The starting design is an 82-residue helical minibinder set against an anti-sigma factor antagonist from Spirochaetia.

Target sequence: MLDHKVRDGVLIVYLKGRLDVSIANEVEENLNDLIDNQGHKKVILNMQEVDYMSSSGFRACISTLRKLNSKEGALKISNIKPAVKRIFDVIELTSLFDICETEDEALKSF

Starting binder sequence: HFTPEELDRIMWRAADYLVDAFRRAAAVFAGQEPTTEETIAQMTGEEQEAIRLFRLYLRYFKRGDEAGVRAALEAVHRVFQQ

Here is the predicted structure of the unmutated complex.
């Protein structure tokens, strides 16, 4: 179950720990429910407590981005740790996302 | 040749492989903060070629150049089959 809240009409999801294959699948499933069944269209993934992300974790994020775009929504990532970001910068996957330094910055940019 | 589904699997296998290779290379710098370029220099020649091809894939993808996307991913796949 994902820790989340709503601020100013924006769903903020707090990801934690290691986003390996099993966790990434769980995250994707819960995000799909929040978006498809609960109707959220503006989403922030707060990664302040994410220490590790596999390609499966980024796949879940891309799947979510595509879903939100198809519903005329938007996805932002906030508080990503430099070590996690740098790993995916090497293959330029991070260039696909709107990445903000802080949650407040991400909220204001909607 | 490759179906869209097969190309997608090639893409994600490549991403996973390169992330793991980069993480291994970065460990050489324990206690430091290397640049991306310094970390890539610790990777094998094959891994570096795969990064170049994957970056080329992303450039074609962003441009909507479907033929370029296919060619780049096929090239990435060949690097992994040696």
């Amino acid at each position: 179950m994902l820790d989340h809240k709503v601020r100013d009409g924006v769903l903020i999801v707090y990801l934690k720990g290691r986003l390996d294959v099993s966790i990434a699948n769980e995250v994707e499933e819960n995000l799909n429910d929040l978006i498809d069944n609960q109707g959220h269209k503006k989403v922030i993934l707060n990664m302040q407590e994410v220490d590790y992300m596999s390609s499966s974790g980024f796949r879940a994020c891309i799947s979510t981005l595509r879903k939100l775009n198809s519903k005329e929504g938007a996805l932002k990532i906030s508080n990503i740790k430099p070590a996690v970001k740098r790993i995916f910068d090497v293959i330029e996957l991070t260039s696909l996302f709107d990445i903000c330094e802080t949650e407040d910055e991400a909220l204001k940019s909607f | 040749h490759f179906t869209p589904e097969e190309l997608d699997r090639i893409m994600w296998r490549a991403a996973d492989y390169l992330v793991d290779a980069f993480r291994r290379a970065a460990a050489v710098f324990a206690g430091q903060e290397p640049t991306t370029e310094e970390t890539i220099a610790q990777m094998t020649g094959e891994e570096q070629e795969a990064i170049r091809l994957f970056r080329l894939y992303l450039r074609y993808f962003k441009r909507g150049d479907e033929a370029g996307v296919r060619a780049a991913l096929e090239a990435v796949h060949r690097v992994f089959q040696q």

The binder's first and third helices form most of the interface, with help from the second. They cover a hydrophobic stretch of the target around I87, V90 and I91, and make polar contacts with target Y52, S55, E92 and S95. All structures and binding outcomes here are computed predictions, not measurements.

Each candidate is compared with its parent, the best design so far. Substitutions always refer to the binder.

## Candidate 1

Problem: Would ordering W12Q+L18V give me a better binder than I have now?

Solution: No, the prediction is an equivalent binder, so the parent stays. In helix 1, W12 rests against target R59 and I62, whereas Q12 gives up I62 and hydrogen-bonds to R59. The smaller V18 still reaches target I91. The new hydrogen bond may offset the lost packing.

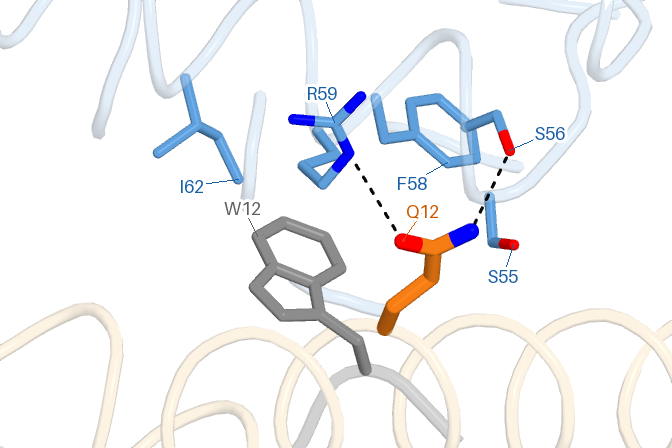
W12Q, with the old side chain in gray, the new one in orange, and target residues including R59 and I62 in blue. Only one of the repeated predictions is pictured each time, with dashes for its possible hydrogen bonds; only those that persist from model to model count as bonds in the text.

## Candidate 2

Problem: How would R23Q change the binder's engagement with the target?

Solution: Predicted engagement is about the same, and the parent is kept. Like arginine, glutamine at this helix 1 position hydrogen-bonds to target Y52 and the backbone of M53, and it also touches I87. The positive charge appears dispensable.

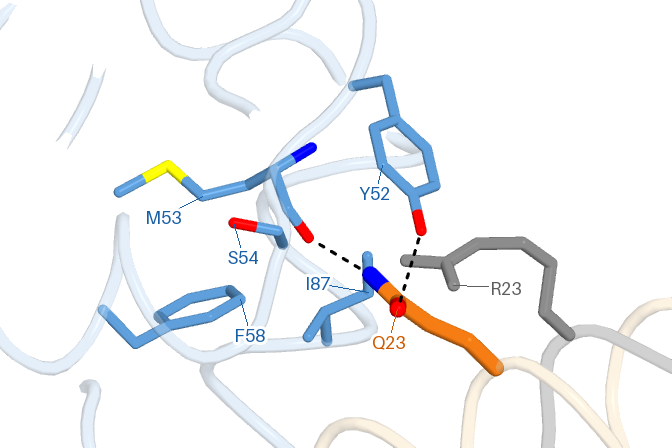
R23Q beside target Y52, M53 and I87.

## Candidate 3

Problem: Does K62R leave binding unchanged?

Solution: Yes, predicted binding is essentially unchanged, so lysine stays. K62 in helix 3 lies against target S95 and hydrogen-bonds to it, while R62 bonds to that residue's backbone. Either long, basic side chain seems to serve.

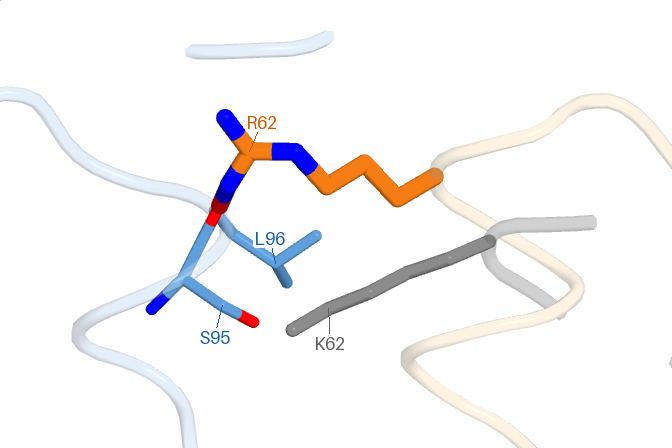
K62R with target S95 and L96.

## Candidate 4

Problem: Would V19L give me a better binder than the parent?

Solution: No, an equivalent one is expected, and valine stays. V19 in helix 1 nestles against target I87 and F88, while the longer leucine meets S55 instead. Gains elsewhere, including a salt bridge from binder R59 to target E92, may compensate for the shift.

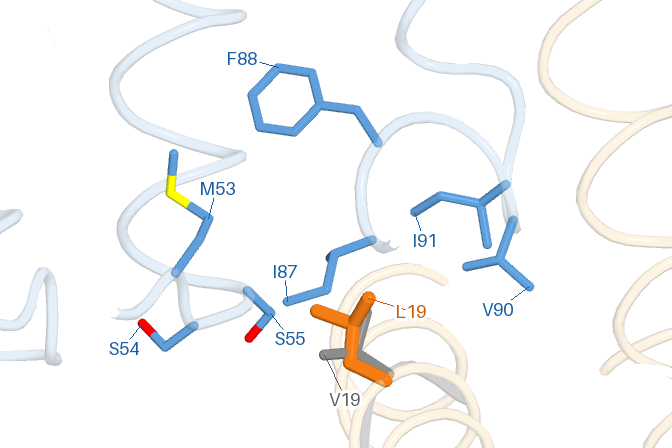
V19L among target S55, I87 and F88.

## Candidate 5

Problem: How would R23N affect engagement with the target?

Solution: It leaves modelled engagement much as it is and is not adopted. The shorter asparagine still touches target Y52 but loses the hydrogen bonds to Y52 and the M53 backbone, while binder V19 picks up target S55. Those bonds apparently contribute little overall.

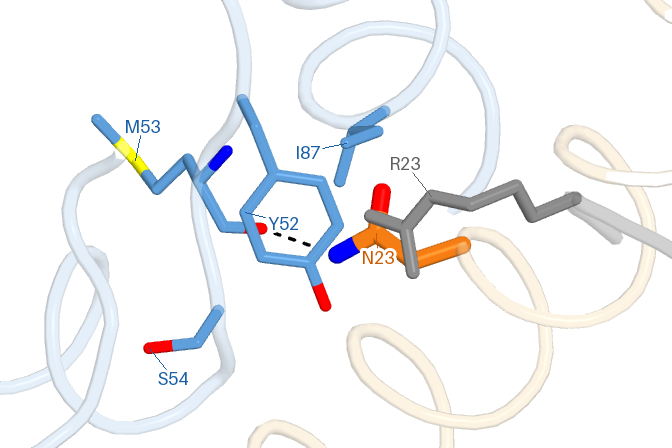
R23N near target Y52 and M53.

## Candidate 6

Problem: Does I51Y+R55N leave binding unchanged?

Solution: No, predicted binding goes down, and the parent stands. In the parent's helix 3, I51 only grazes target V90, while R55 hydrogen-bonds to the V90 backbone and forms a salt bridge with target E92. The candidate cannot be placed reliably on the target, so its contacts are unknown. Losing arginine's reach and charge could be responsible, as could crowding by tyrosine.

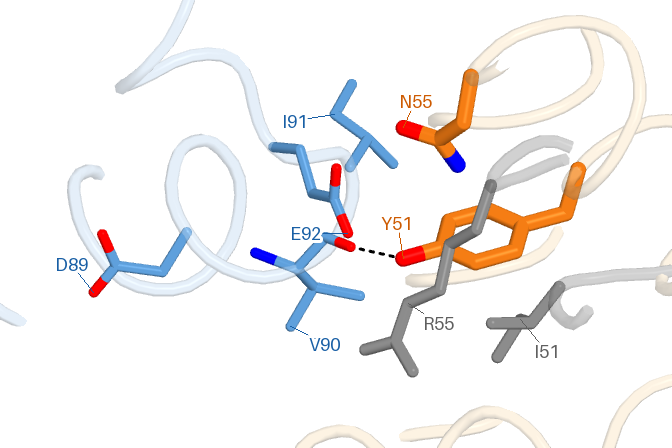
I51Y+R55N with target V90, I91 and E92.

## Candidate 7

Problem: Would ordering F22T give me a better binder than I have now?

Solution: Yes, it is predicted to be a far better binder, and it becomes the parent. F22 in helix 1 leans on target V90, whereas T22 sits against R86 and I87. Binder A26 and P34 now reach target R86 too, and binder R55 meets target I91. The bulky ring may have held the surfaces apart, with the compact threonine letting them close.

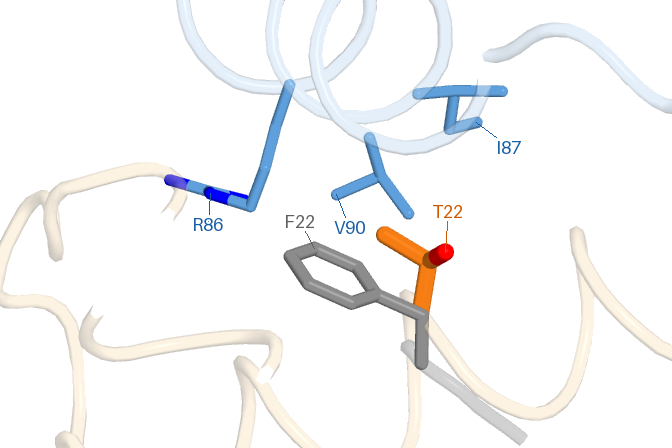
F22T beside target R86, I87 and V90.

## Candidate 8

Problem: How would L18M+E33M change the binder's engagement with the target?

Solution: The pair weakens predicted engagement and is set aside. M18 touches target I91 as leucine does. In a binder loop, E33 only skims target P82 and R86, while M33 settles against both, so the contacts do not explain the decline. Removing a negative charge near R86 or adding flexible side chains might carry a cost.

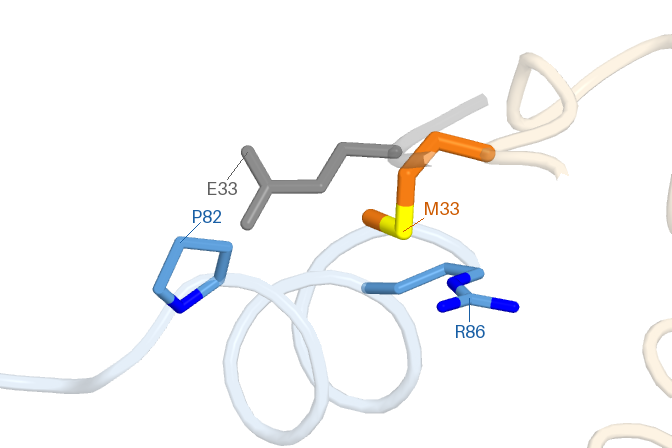
E33M with target P82 and R86.

## Candidate 9

Problem: Does W12F+F61Y leave binding unchanged?

Solution: Yes, computed binding holds level, and the parent remains. F12 keeps the contact with target R59 and adds I62. In helix 3, Y61 retains target R66 and L96 but lets go of I62. Binder D8 also gains a salt bridge with target R66, yet the rearrangement brings no clear net benefit.

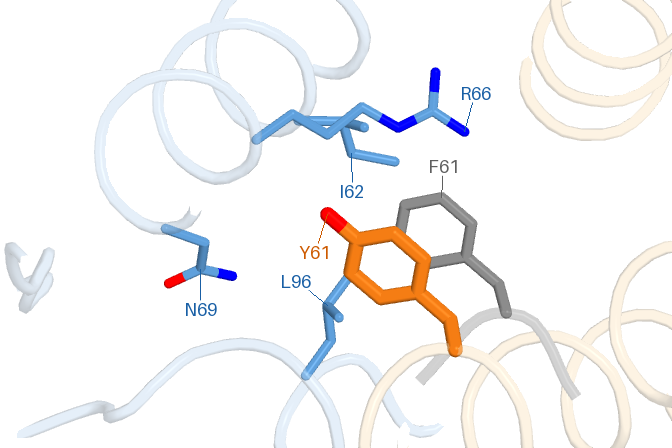
F61Y among target I62, R66 and L96.

## Candidate 10

Problem: Would choosing W12I+K62Y give me a better binder?

Solution: No, it is predicted to be equivalent and is not carried forward. I12 largely loses tryptophan's contact with target R59. Y62 exchanges lysine's hydrogen bond to the target S95 backbone for one to N69, and lies against target L65 and L96. A loss at one position may balance a gain at the other.

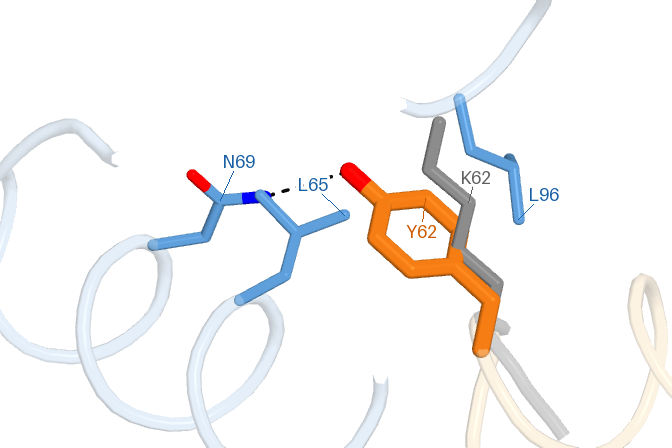
K62Y near target L65, N69 and L96, with the old binder laid onto the new pose.

## Candidate 11

Problem: How would I51L+F61Y alter engagement with the target?

Solution: It strengthens predicted engagement, and both substitutions join F22T in the parent. I51 touches target V90, while L51 spans V90 and I91. Y61 keeps target L96 but leaves I62 and R66, which are picked up by binder W12 and D8, respectively.

Leucine branches farther from the backbone than isoleucine and may fit this hydrophobic patch better. The level result with F61Y in candidate 9 also points toward I51L, but neither substitution is tested alone.

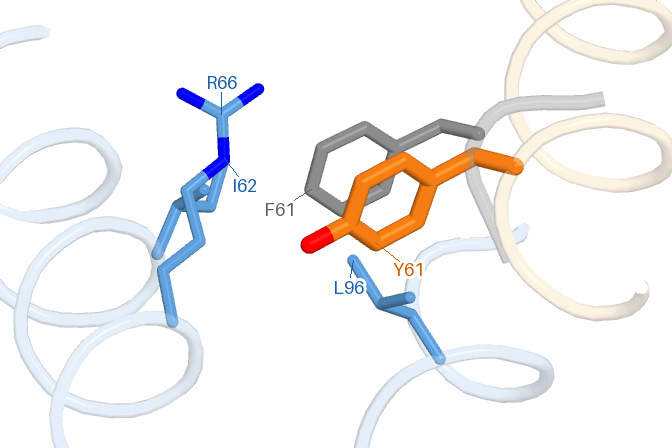
F61Y with target I62, R66 and L96.

## Candidate 12

Problem: Does E33D+Y57K leave binding unchanged?

Solution: No, binding is predicted to fall, so the parent stays. D33 forms a salt bridge with target R86, which E33 only brushes. In helix 3, however, Y57 hydrogen-bonds to target R66, and K57 finds no lasting partner. Losing that bond and placing a positive charge near arginine could outweigh the new bridge, though E33D may share the blame.

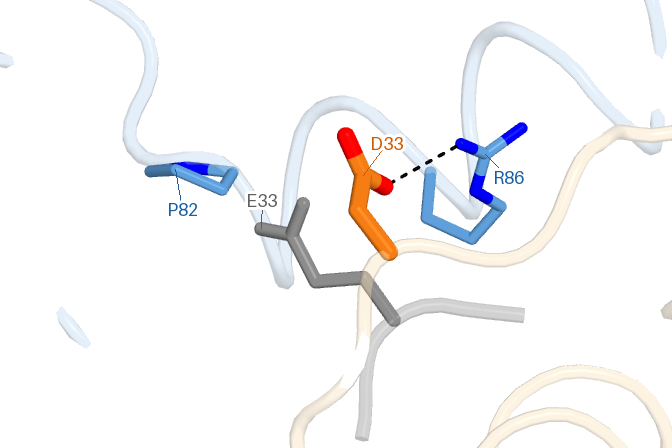
E33D beside target P82 and R86.

## Candidate 13

Problem: Would ordering W12E+E33D give me a better binder than the parent?

Solution: No, a worse binder is expected, and the pair is dropped. E12 forms a salt bridge with target R59 and touches S55, but lacks tryptophan's contact with I62. D33 again pairs with target R86, while binder P34 loses R86 and binder R23 loses its bond to the target M53 backbone. Salt bridges compete with water and may not repay the lost packing. E33D appears in both this candidate and the previous one, but never alone, so its role is uncertain.

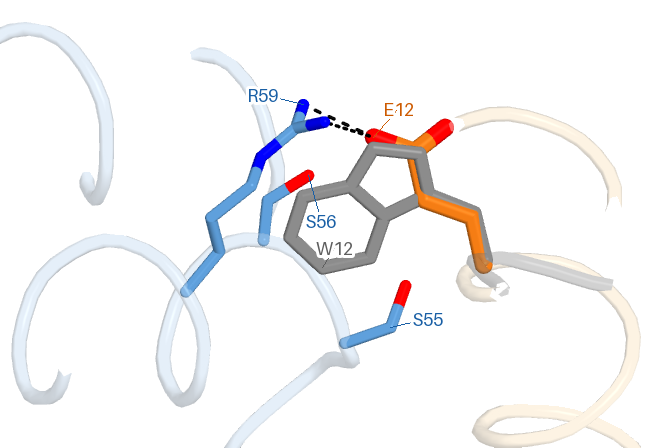
W12E near target S55 and R59, with the old binder laid onto the new pose.

## Candidate 14

Problem: How would D8N+F54Q change the binder's engagement with the target?

Solution: It greatly weakens modelled engagement, and the parent is retained. D8 in helix 1 forms a salt bridge with target R66, and F54 in helix 3 presses against target I91. Neither replacement holds a stable contact, and binder L18 loses I91 as well. Uncovering this hydrophobic residue is a plausible cause, although its effect cannot be separated from that of the broken bridge.

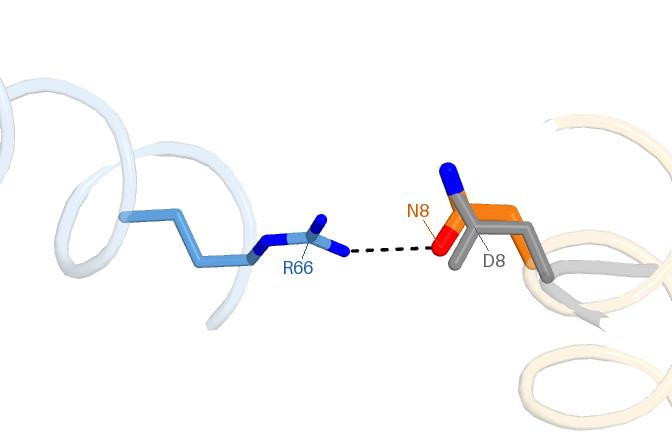
D8N with target R66.

## Candidate 15

Problem: Does A15L+D16A leave binding unchanged?

Solution: No, predicted binding goes up sharply, and this candidate becomes the parent. In helix 1, A15 makes no sustained contact, whereas L15 reaches target F58 and I62. A16 gives up aspartate's hydrogen bond to target S55 and scarcely meets it. Leucine probably fills a hydrophobic gap, and removing the neighboring charge may make that surface easier to bury. The credit belongs to the pair.

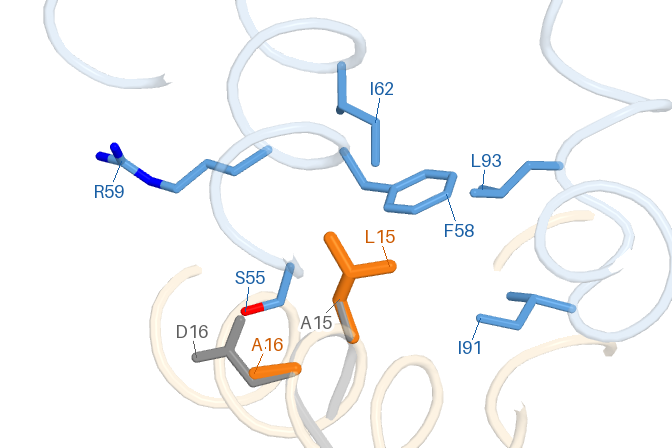
A15L+D16A among target S55, F58 and I62.

## Candidate 16

Problem: Would L58I give me a better binder than I have now?

Solution: No, the two are predicted to bind about equally, so leucine stays. L58 in helix 3 contacts target I91 and L93, while I58 meets L96 instead. Binder E33 also trades a salt bridge with target R86 for contact with P82. One hydrophobic arrangement seems about as good as the other.

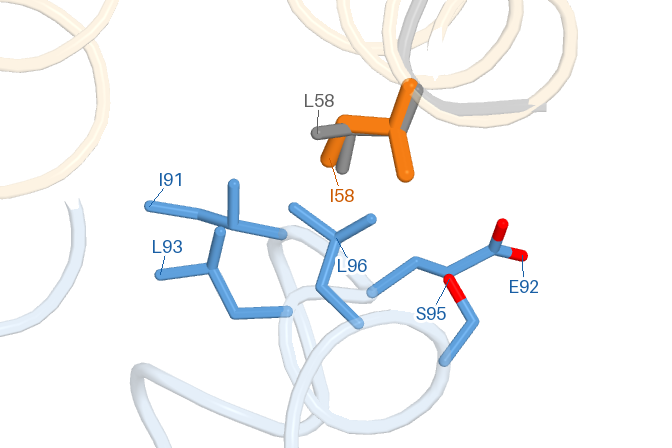
L58I beside target I91, L93 and L96.

## Candidate 17

Problem: How would P4D+I40T affect engagement with the target?

Solution: It leaves predicted engagement about the same, and neither substitution is kept. Position 4 in helix 1 has no persistent target contact as proline or aspartate. Position 40 in helix 2 only grazes target V90 with either side chain. Both appear peripheral in this parent.

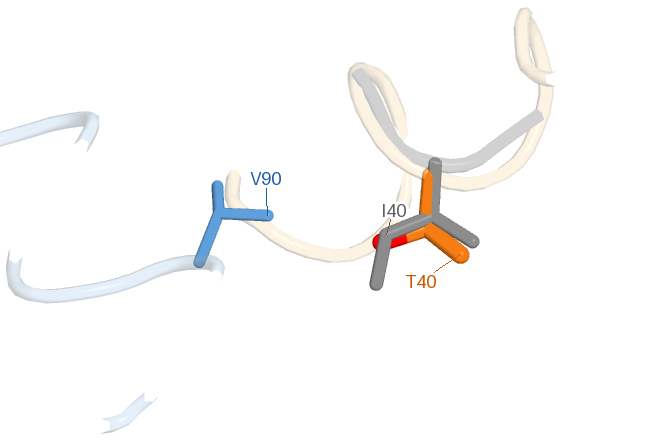
I40T with target V90.

## The best design

Candidate 15 is the best of the series. It carries A15L+D16A+F22T+I51L+F61Y and is predicted to bind far better than the starting design, with a confidently modelled interface.

Final binder sequence: HFTPEELDRIMWRALAYLVDATRRAAAVFAGQEPTTEETIAQMTGEEQEALRLFRLYLRYYKRGDEAGVRAALEAVHRVFQQ

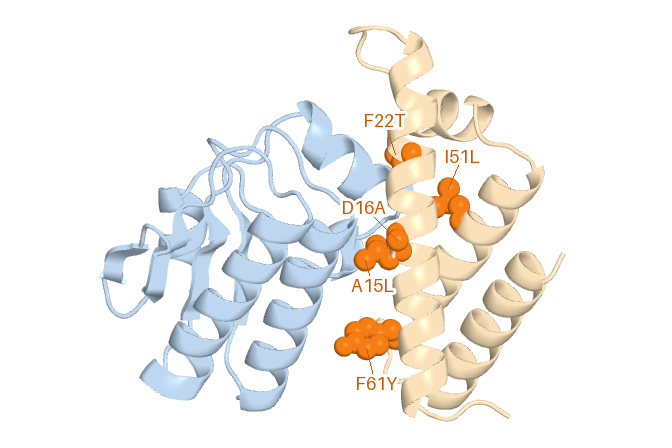
The whole final complex, with the target in pale blue, the binder in pale orange, and side chains that differ from the start as orange spheres.

## What this target wants

The predictions favor close hydrophobic coverage of two target patches. Binder L18, L51, F54 and L58 gather around target I91, with L51 also covering V90. Binder W12, L15 and V19 cover the region around target F58 and I62, where leucine at binder position 15 is favored together with alanine at 16. Fit seems to matter more than size: at binder position 22, a compact threonine against target I87 and V90 is strongly preferred to phenylalanine.

Around these patches, the favored design matches the target's polar groups. Binder D8 and Y57 engage target R66, binder E33 pairs with target R86, and binder R55 and R59 pair with target E92. There is more freedom at binder position 23, which accepts shorter polar side chains, and at 19, 58 and 62, which accept conservative replacements.

The predictions argue against a bulky ring at binder position 22. More tentatively, because the evidence comes from paired substitutions, they discourage making 54 polar while neutralizing 8, enlarging 51 while removing the arginine at 55, and introducing lysine at 57 or glutamate at 12. Every pair that replaces E33 also fares worse. Overall, they favor keeping the hydrophobic surface snugly covered over trading existing contacts for new salt bridges.